# Substitutions in a minibinder against a PAS domain-containing protein

The target is a PAS domain-containing protein from Eubacteriales, possibly a single domain of it: MDFGEVFKDISAGILVTDADFNVVWANTFEEDFYGKPVMGLWSVECHKEENRQKIADFVARFRSGELKSFTKIAFGMVITYSSYFKDGEFAGMVRTRIYLPEGADAKETAHYPK

The starting design is a helical minibinder of 94 residues: QYDDALEEEFVREVGLDPRRAYRLARKLRRIAEENGFSQRQYRRLLNIYAYALNQGPAIAEAYIRNQLRHLLGDDAPELVRRLARQLIDLIRAQ

Backbone model:
Amino acid sequence: MDFGEVFKDISAGILVTDADFNVVWANTFEEDFYGKPVMGLWSVECHKEENRQKIADFVARFRSGELKSFTKIAFGMVITYSSYFKDGEFAGMVRTRIYLPEGADAKETAHYPK
Amino acid sequence: QYDDALEEEFVREVGLDPRRAYRLARKLRRIAEENGFSQRQYRRLLNIYAYALNQGPAIAEAYIRNQLRHLLGDDAPELVRRLARQLIDLIRAQ
């Protein structure tokens, strides 16, 4: 079964990176979300300078295996980051996102792990 | 006419110092009021801007245009273009 085909058009965003955090696969939801192709982008670029170190720390914790999953509620969405592994070694990250139901009263959570 | 809780949510999400965040929220509120946005549309506008502010410039501009088209529909392209320019200018000023 081609799981790329299974997940291509579901109502949730799926974005997959390699071990260097370059986007290597994204479903239709992700490309529709951004309004442009996202393949080959490095997913950790950020506008705000104060967030660069937090992102670097976040990435390092996933690479080391200290973190294997992190979920936040932000921007009207539930967003989860998960490590995937090949032969026991960190191979990259999968980010999923889904919109909260319209009118949901969901509290925003921390954008980065403590 | 907009629920104050929406701006408090925005201030927490954008990761700026609170005074800067509230000034941005007031500018976005004025934009929403000038365009007759419902409270739901205003909430969407706040979420669009907050997300875009956390992205790099290569993605933020395309994201803003695309999300405003989703918000306003395909039959208001001039409004989308004008509002996208306003939001992009606000991001560049940050």
């Amino acid at each position: 079964m081609d799981f790329g085909e299974v997940f291509k058009d579901i109502s949730a965003g799926i974005l997959v990176t390699d071990a260097d955090f370059n986007v290597v696969w994204a479903n239709t939801f992700e490309e529709d979300f951004y309004g442009k192709p996202v393949m080959g982008l490095w997913s950790v670029e950020c506008h705000k300078e104060e967030n660069r170190q937090k992102i670097a720390d976040f990435v390092a914790r996933f690479r080391s295996g200290e973190l294997k999953s992190f979920t936040k509620i932000a921007f009207g969405m539930v967003i989860t980051y998960s490590s995937y592994f090949k032969d026991g070694e960190f191979a990259g990250m999968v980010r999923t996102r889904i919109y909260l139901p319209e009118g949901a009263d969901a509290k925003e959570t921390a954008h980065y792990p403590k | 006419q907009y629920d104050d809780a929406l701006e408090e949510e925005f201030v927490r999400e954008v990761g700026l110092d609170p005074r800067r965040a509230y000034r941005l929220a007031r500018k976005l509120r004025r934009i929403a009021e000038e365009n007759g946005f419902s409270q739901r549309q205003y909430r969407r506008l706040l979420n669009i801007y907050a997300y875009a502010l956390n992205q790099g410039p290569a993605i933020a501009e395309a994201y803003i245009r695309n999300q405003l088209r989703h918000l306003l529909g395909d039959d208001a392209p001039e409004l989308v273009r004008r509002l996208a320019r306003q939001l992009i200018d606000l991001i560049r000023a940050q």

The site centres on target F33, Y34, F75 and M77, with acidic target E102 and E108 nearby. Binder helix 3 lies against target F75, helix 4 covers target residues 32 to 36, and helix 1 reaches target E108. All structures and outcomes here are computed, and none comes from an assay.

Each variant is made from the running best, initially the starting design, and compared with it. Only variants with a predicted gain are carried forward. Residues belong to the binder unless marked as the target's.

## E13Y+G15R+R40Y

With E13Y+G15R+R40Y, predicted affinity decreases sharply. In the starting design, E13 in helix 1 hydrogen-bonds to the backbone of target F75, and R40 in helix 3 forms a salt bridge with target E102. Loop residue G15 only grazes target K48 and E50. The variant has no reliable pose, so disruption of the two polar contacts is a plausible but unconfirmed cause.

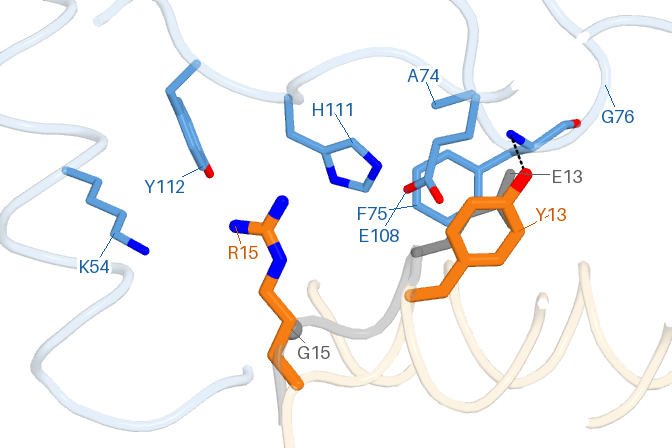
E13Y and G15R are shown near target K54, F75 and E108, with old side chains gray, new ones orange and target residues blue. The close-ups each come from a single predicted structure, whose polar contacts are dashed; the discussion ignores those that don't recur across predictions.

## E13H+G15D+H70L

E13H+G15D+H70L is predicted to be deleterious. H13 rests against target E108 and H111 without the bond to target F75, and R12 loses its salt bridge with target E108. D15 lies near target E50 and E9 near target D105, so repulsion between acids may add to the cost. Position 70 in helix 4 keeps only marginal contact with target D32.

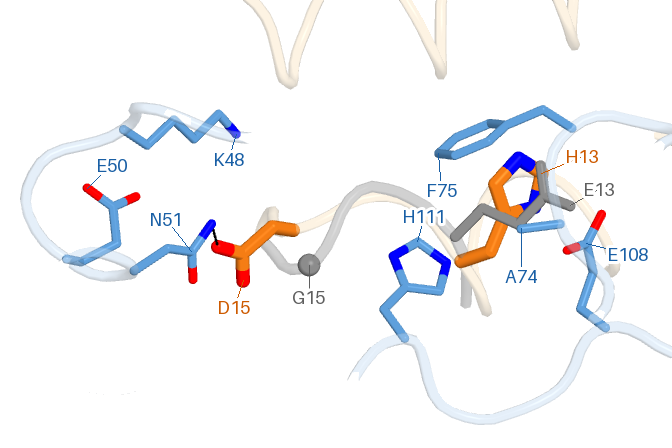
E13H and G15D are shown with target K48, E50, F75, E108 and H111.

## R43K+Y51E+Q55G

R43K+Y51E+Q55G gives a large predicted loss. Y51 in helix 3 sits among target F33, Y34, F75 and M77 and hydrogen-bonds to target Y34 and R97, whereas R43 and Q55 hardly reach the target. A carboxylate is a poor match for this largely nonpolar patch. Y51E is therefore the likeliest cause, although it is not tested alone and the variant cannot be placed with confidence.

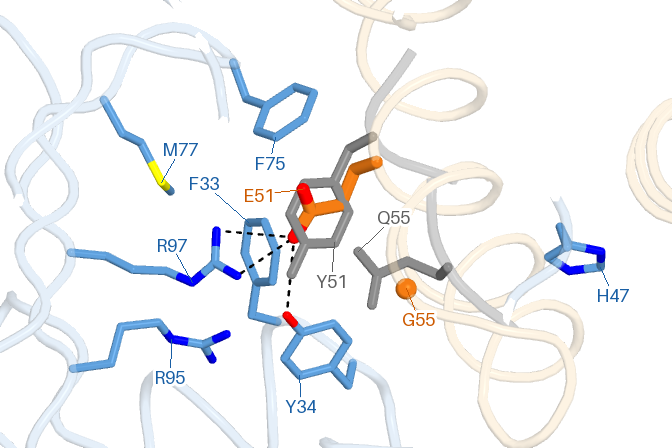
Y51E and Q55G are shown with target F33, Y34, H47, F75, M77 and R97.

## P18E

P18E is predicted to be neutral. Position 18 lies in helix 2, where neither proline nor glutamate makes a persistent contact with the target. Lying outside the interface probably lets it tolerate the added charge.

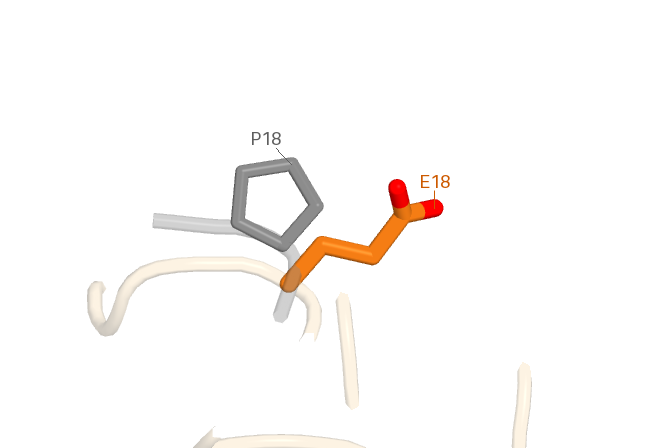
P18E is shown with no target residue close enough to draw.

## E13W+L53K+I91V

Predicted affinity decreases greatly with E13W+L53K+I91V. W13 lies along target residues 108 to 111 and hydrogen-bonds to target E108, but the bond to target F75 and the R12 salt bridge both disappear. Position 53 in helix 3 still only brushes target K48, and position 91 in helix 5 stays outside the interface. The indole's new contacts appear not to make up for the polar ones lost.

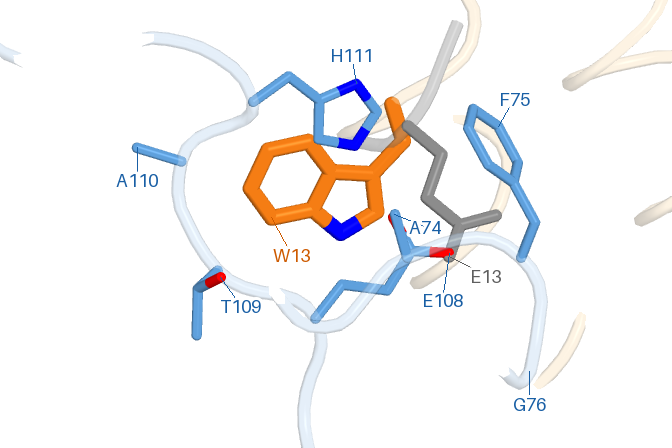
E13W is shown with target F75, E108, T109, A110 and H111.

## R12A+G15A+Q67M

R12A+G15A+Q67M is predicted to be strongly deleterious. Alanine cannot keep the salt bridge from R12 in helix 1 to target E108, and methionine lacks the amide with which Q67 in helix 4 bonds to the backbone of target F33. G15A may also restrict the loop. No dependable pose emerges, and the three effects cannot be separated.

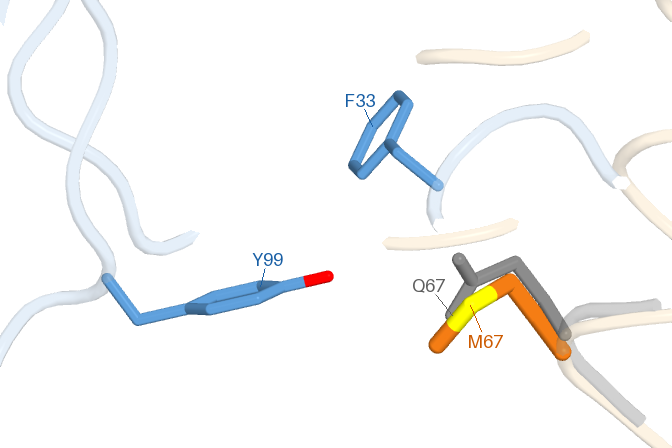
Q67M is shown with target F33 and Y99, with the variant laid onto the earlier design's pose.

## H70K

H70K leaves predicted affinity essentially unchanged. Lysine settles against target D32, which histidine scarcely reaches. Elsewhere, E9 meets target E108 and Y63 gains a backbone hydrogen bond with target Y34. A positive side chain suits an acidic neighbour in principle, but these contacts bring no clear benefit, and the starting design remains the running best.

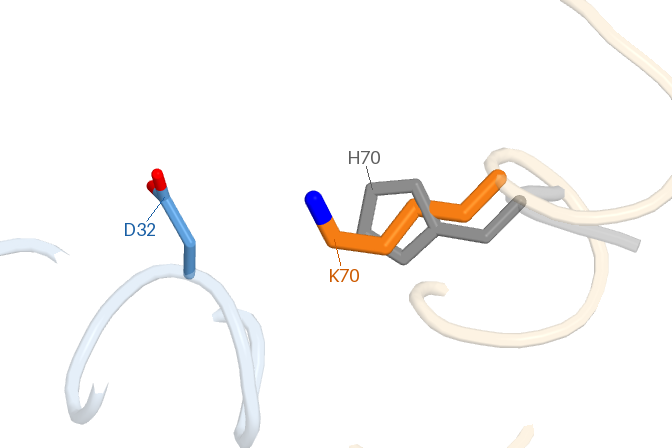
H70K is shown beside target D32.

## Y63V

With Y63V, predicted affinity increases. Y63 in helix 4 contacts target F33 and Y34, while valine here contacts only target Y34. Other residues gain: Q67 packs against target F33, R43 bonds to the backbone of target A104, and the L53 backbone bonds to target K48. The smaller side chain may let the binder seat more closely across the site. This variant becomes the running best.

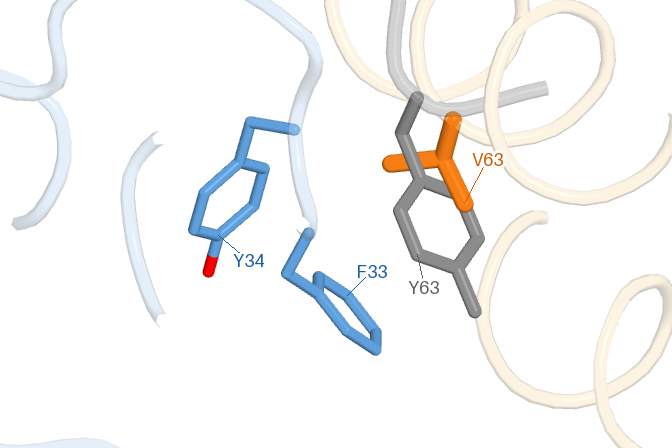
Y63V is shown with target F33 and Y34.

## R43Y+Q67L+R69T

A large predicted loss follows from R43Y+Q67L+R69T. In the running best, Q67 hydrogen-bonds to target Y99 and the backbone of target F33; leucine offers only packing against target F33 and F75. Y43 in helix 3 trades the bond to target A104 for contact with target E108, while position 69 stays off the interface. The pose shifts and E13 loses target F75, suggesting that the replaced polar groups help hold the binder in register.

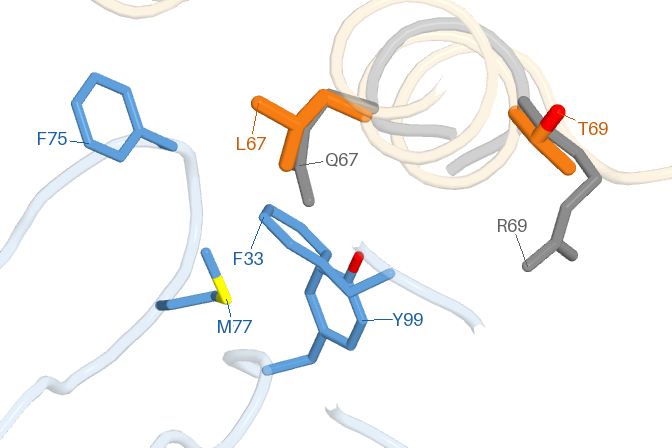
Q67L and R69T are shown with target F33, F75, M77 and Y99, with the old binder laid onto the new pose.

## Q67I

Q67I alone is predicted to be strongly deleterious. The isoleucine side chain cannot hydrogen-bond to target F33 or Y99, and the binder no longer has a well-defined pose. Methionine and leucine at this position also accompany large predicted losses, so the site appears to need glutamine's polar amide more than hydrophobic bulk.

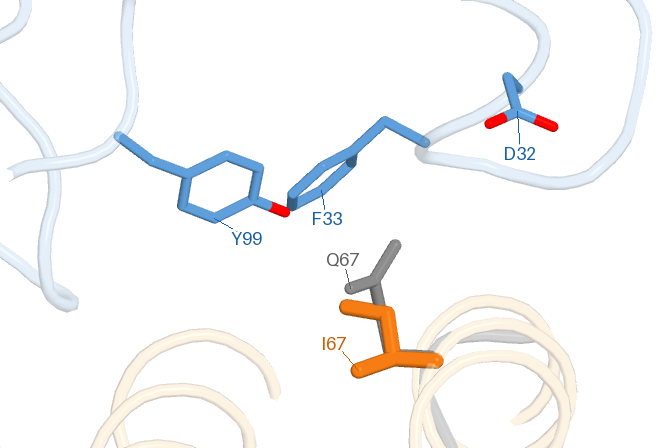
Q67I is shown with target D32, F33 and Y99, with the variant laid onto the earlier design's pose.

## Y51G+Q55W+I59N

For Y51G+Q55W+I59N, predicted affinity decreases steeply. Glycine removes both the ring packing and the hydrogen bonds of Y51. Asparagine puts a polar group where I59 in helix 4 meets target Y34 and L41, and tryptophan adds bulk to a loop with little contact. The pose is uncertain, but lost nonpolar packing is a reasonable explanation.

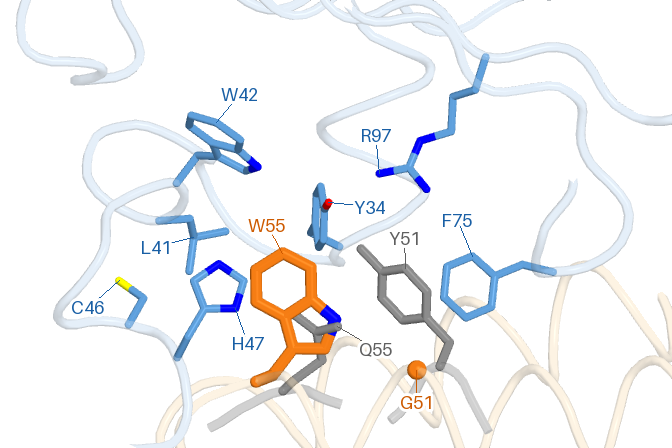
Y51G and Q55W are shown with target Y34, L41, H47, F75 and R97.

## E13L+N54Y+V63F

E13L+N54Y+V63F produces a predicted loss. L13 still touches target F75 and E108 but cannot form the backbone hydrogen bond. Y54 in helix 3 adds contacts with target H111 and Y112, and F63 spans target F33 and Y34. Meanwhile, Y51 loses its packing with target M77, and Q67 with target F33. The missing bond and the return of a ring at position 63 may both outweigh the added contacts.

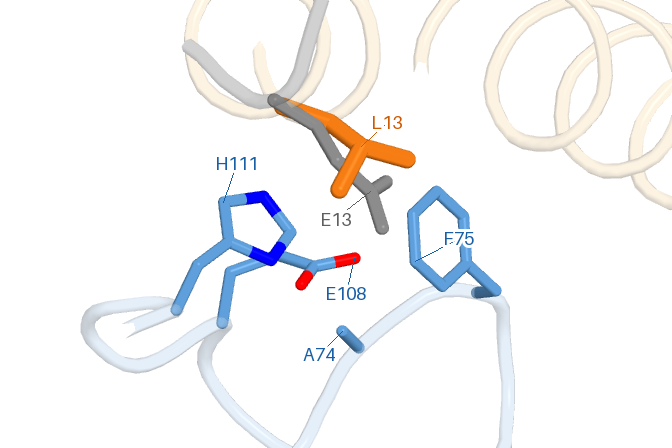
E13L is shown with target A74, F75, E108 and H111.

## E9F+N47D+G56Q

E9F+N47D+G56Q is predicted to be highly deleterious. In helix 1, F9 replaces an acid near target D105 and E108 with a ring against target E108 and H111. D47 in helix 3 keeps contact with target F75 but brings a negative charge near target E108, and loop residue Q56 only skims the surface. E13 loses its hold on target F75, which, together with the new repulsion, may explain the result.

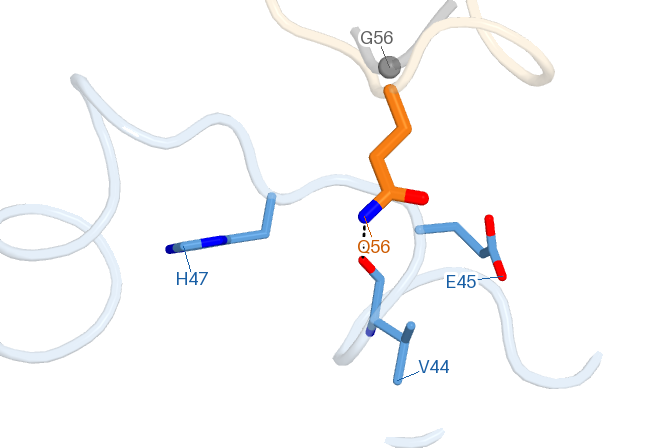
G56Q is shown with target V44, E45 and H47.

## R43H+N47E+R69K

The predicted loss with R43H+N47E+R69K is large. H43 gives up the bond to target A104, E47 barely reaches target F75, and position 69 again has no lasting contact. E13 also separates from target F75, and R40 loses its packing with target E102. Making helix 3 more negative probably suits this acidic part of the target poorly.

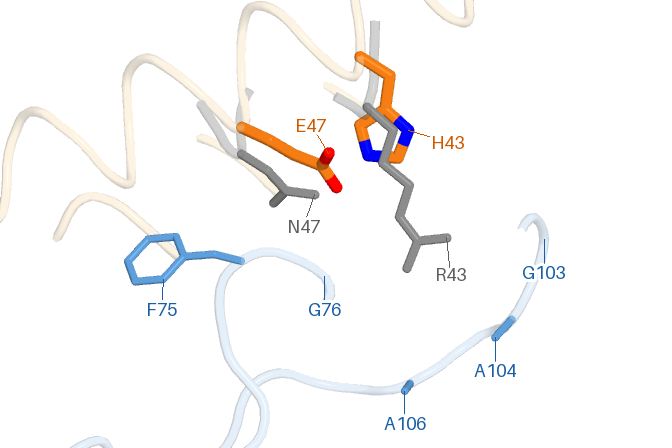
N47E and R43H are shown with target F75, G76 and A104.

## E9R+N47Y+H70K

E9R+N47Y+H70K is predicted to be beneficial. R9 replaces a like-charge pairing with a salt bridge to target E108 and bonds to the backbone of target A106. Y47 extends the packing at target F75 to target G76, while K70 loses the bond that H70 makes to the backbone of target D32. R12 gains contact with target E108, and R43 exchanges its bond to target A104 for a salt bridge with target E102.

Since H70K alone is neutral in the starting design, charge complementarity at position 9 and broader packing at position 47 are the likelier contributors, though neither is isolated. All three substitutions join Y63V in the running best.

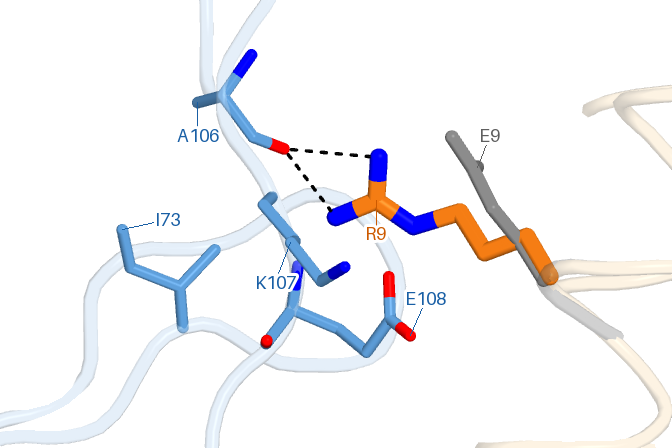
E9R is shown with target I73, A106, K107 and E108.

## G56S

G56S has no appreciable effect on predicted affinity. Glycine and serine both make a backbone-to-backbone hydrogen bond from this loop to target C46, and serine adds some packing there. The bond needs no side chain, which may explain the tolerance. G56 is retained.

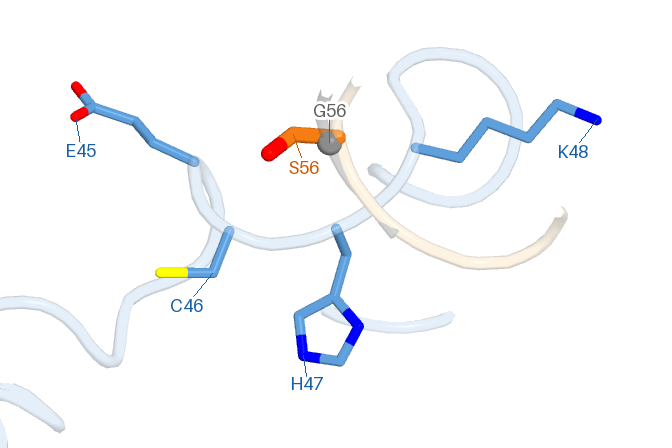
G56S is shown with target E45, C46, H47 and K48.

## E9R+N47Y+Y63V+H70K

The best design overall carries E9R+N47Y+Y63V+H70K and shows a large predicted gain over the start, with a confidently modelled interface.

Its sequence is: QYDDALEERFVREVGLDPRRAYRLARKLRRIAEENGFSQRQYRRLLYIYAYALNQGPAIAEAVIRNQLRKLLGDDAPELVRRLARQLIDLIRAQ

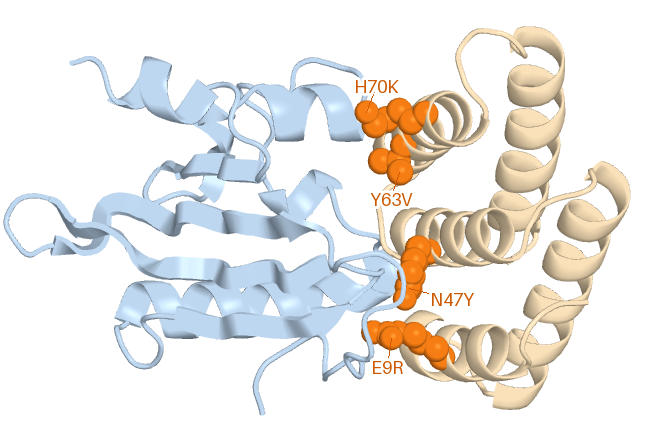
The final complex is shown with the target pale blue, the binder pale orange and the side chains of E9R, N47Y, Y63V and H70K as orange spheres.

## What the target wants from a binder

The predictions favor nonpolar packing on target F33, Y34, F75 and M77, secured by specific hydrogen bonds. Tyrosine at position 51 supplies both, supported by Y47, A50 and I59. Single substitutions give the firmest guidance: compact valine is preferred to tyrosine at position 63, and glutamine, which bonds to the backbone of target F33, is strongly preferred to isoleucine at position 67. Neighbouring N66 also bonds to the target backbone but is untested.

Facing target E102 and E108, the predictions favor positive side chains, with arginine at positions 9, 12, 40 and 43. Position 13 is the exception, where glutamate bonds to the backbone of target F75 and every variant lacking that bond shows a predicted loss.

The predictions argue against acids at position 47, loss of the tyrosine at 51, large rings at 63, and hydrophobic replacements at 13 or 67, although much of this evidence comes from combined substitutions. Added contact at the edge of the site does not appear to compensate for losing these hydrogen bonds to the target backbone.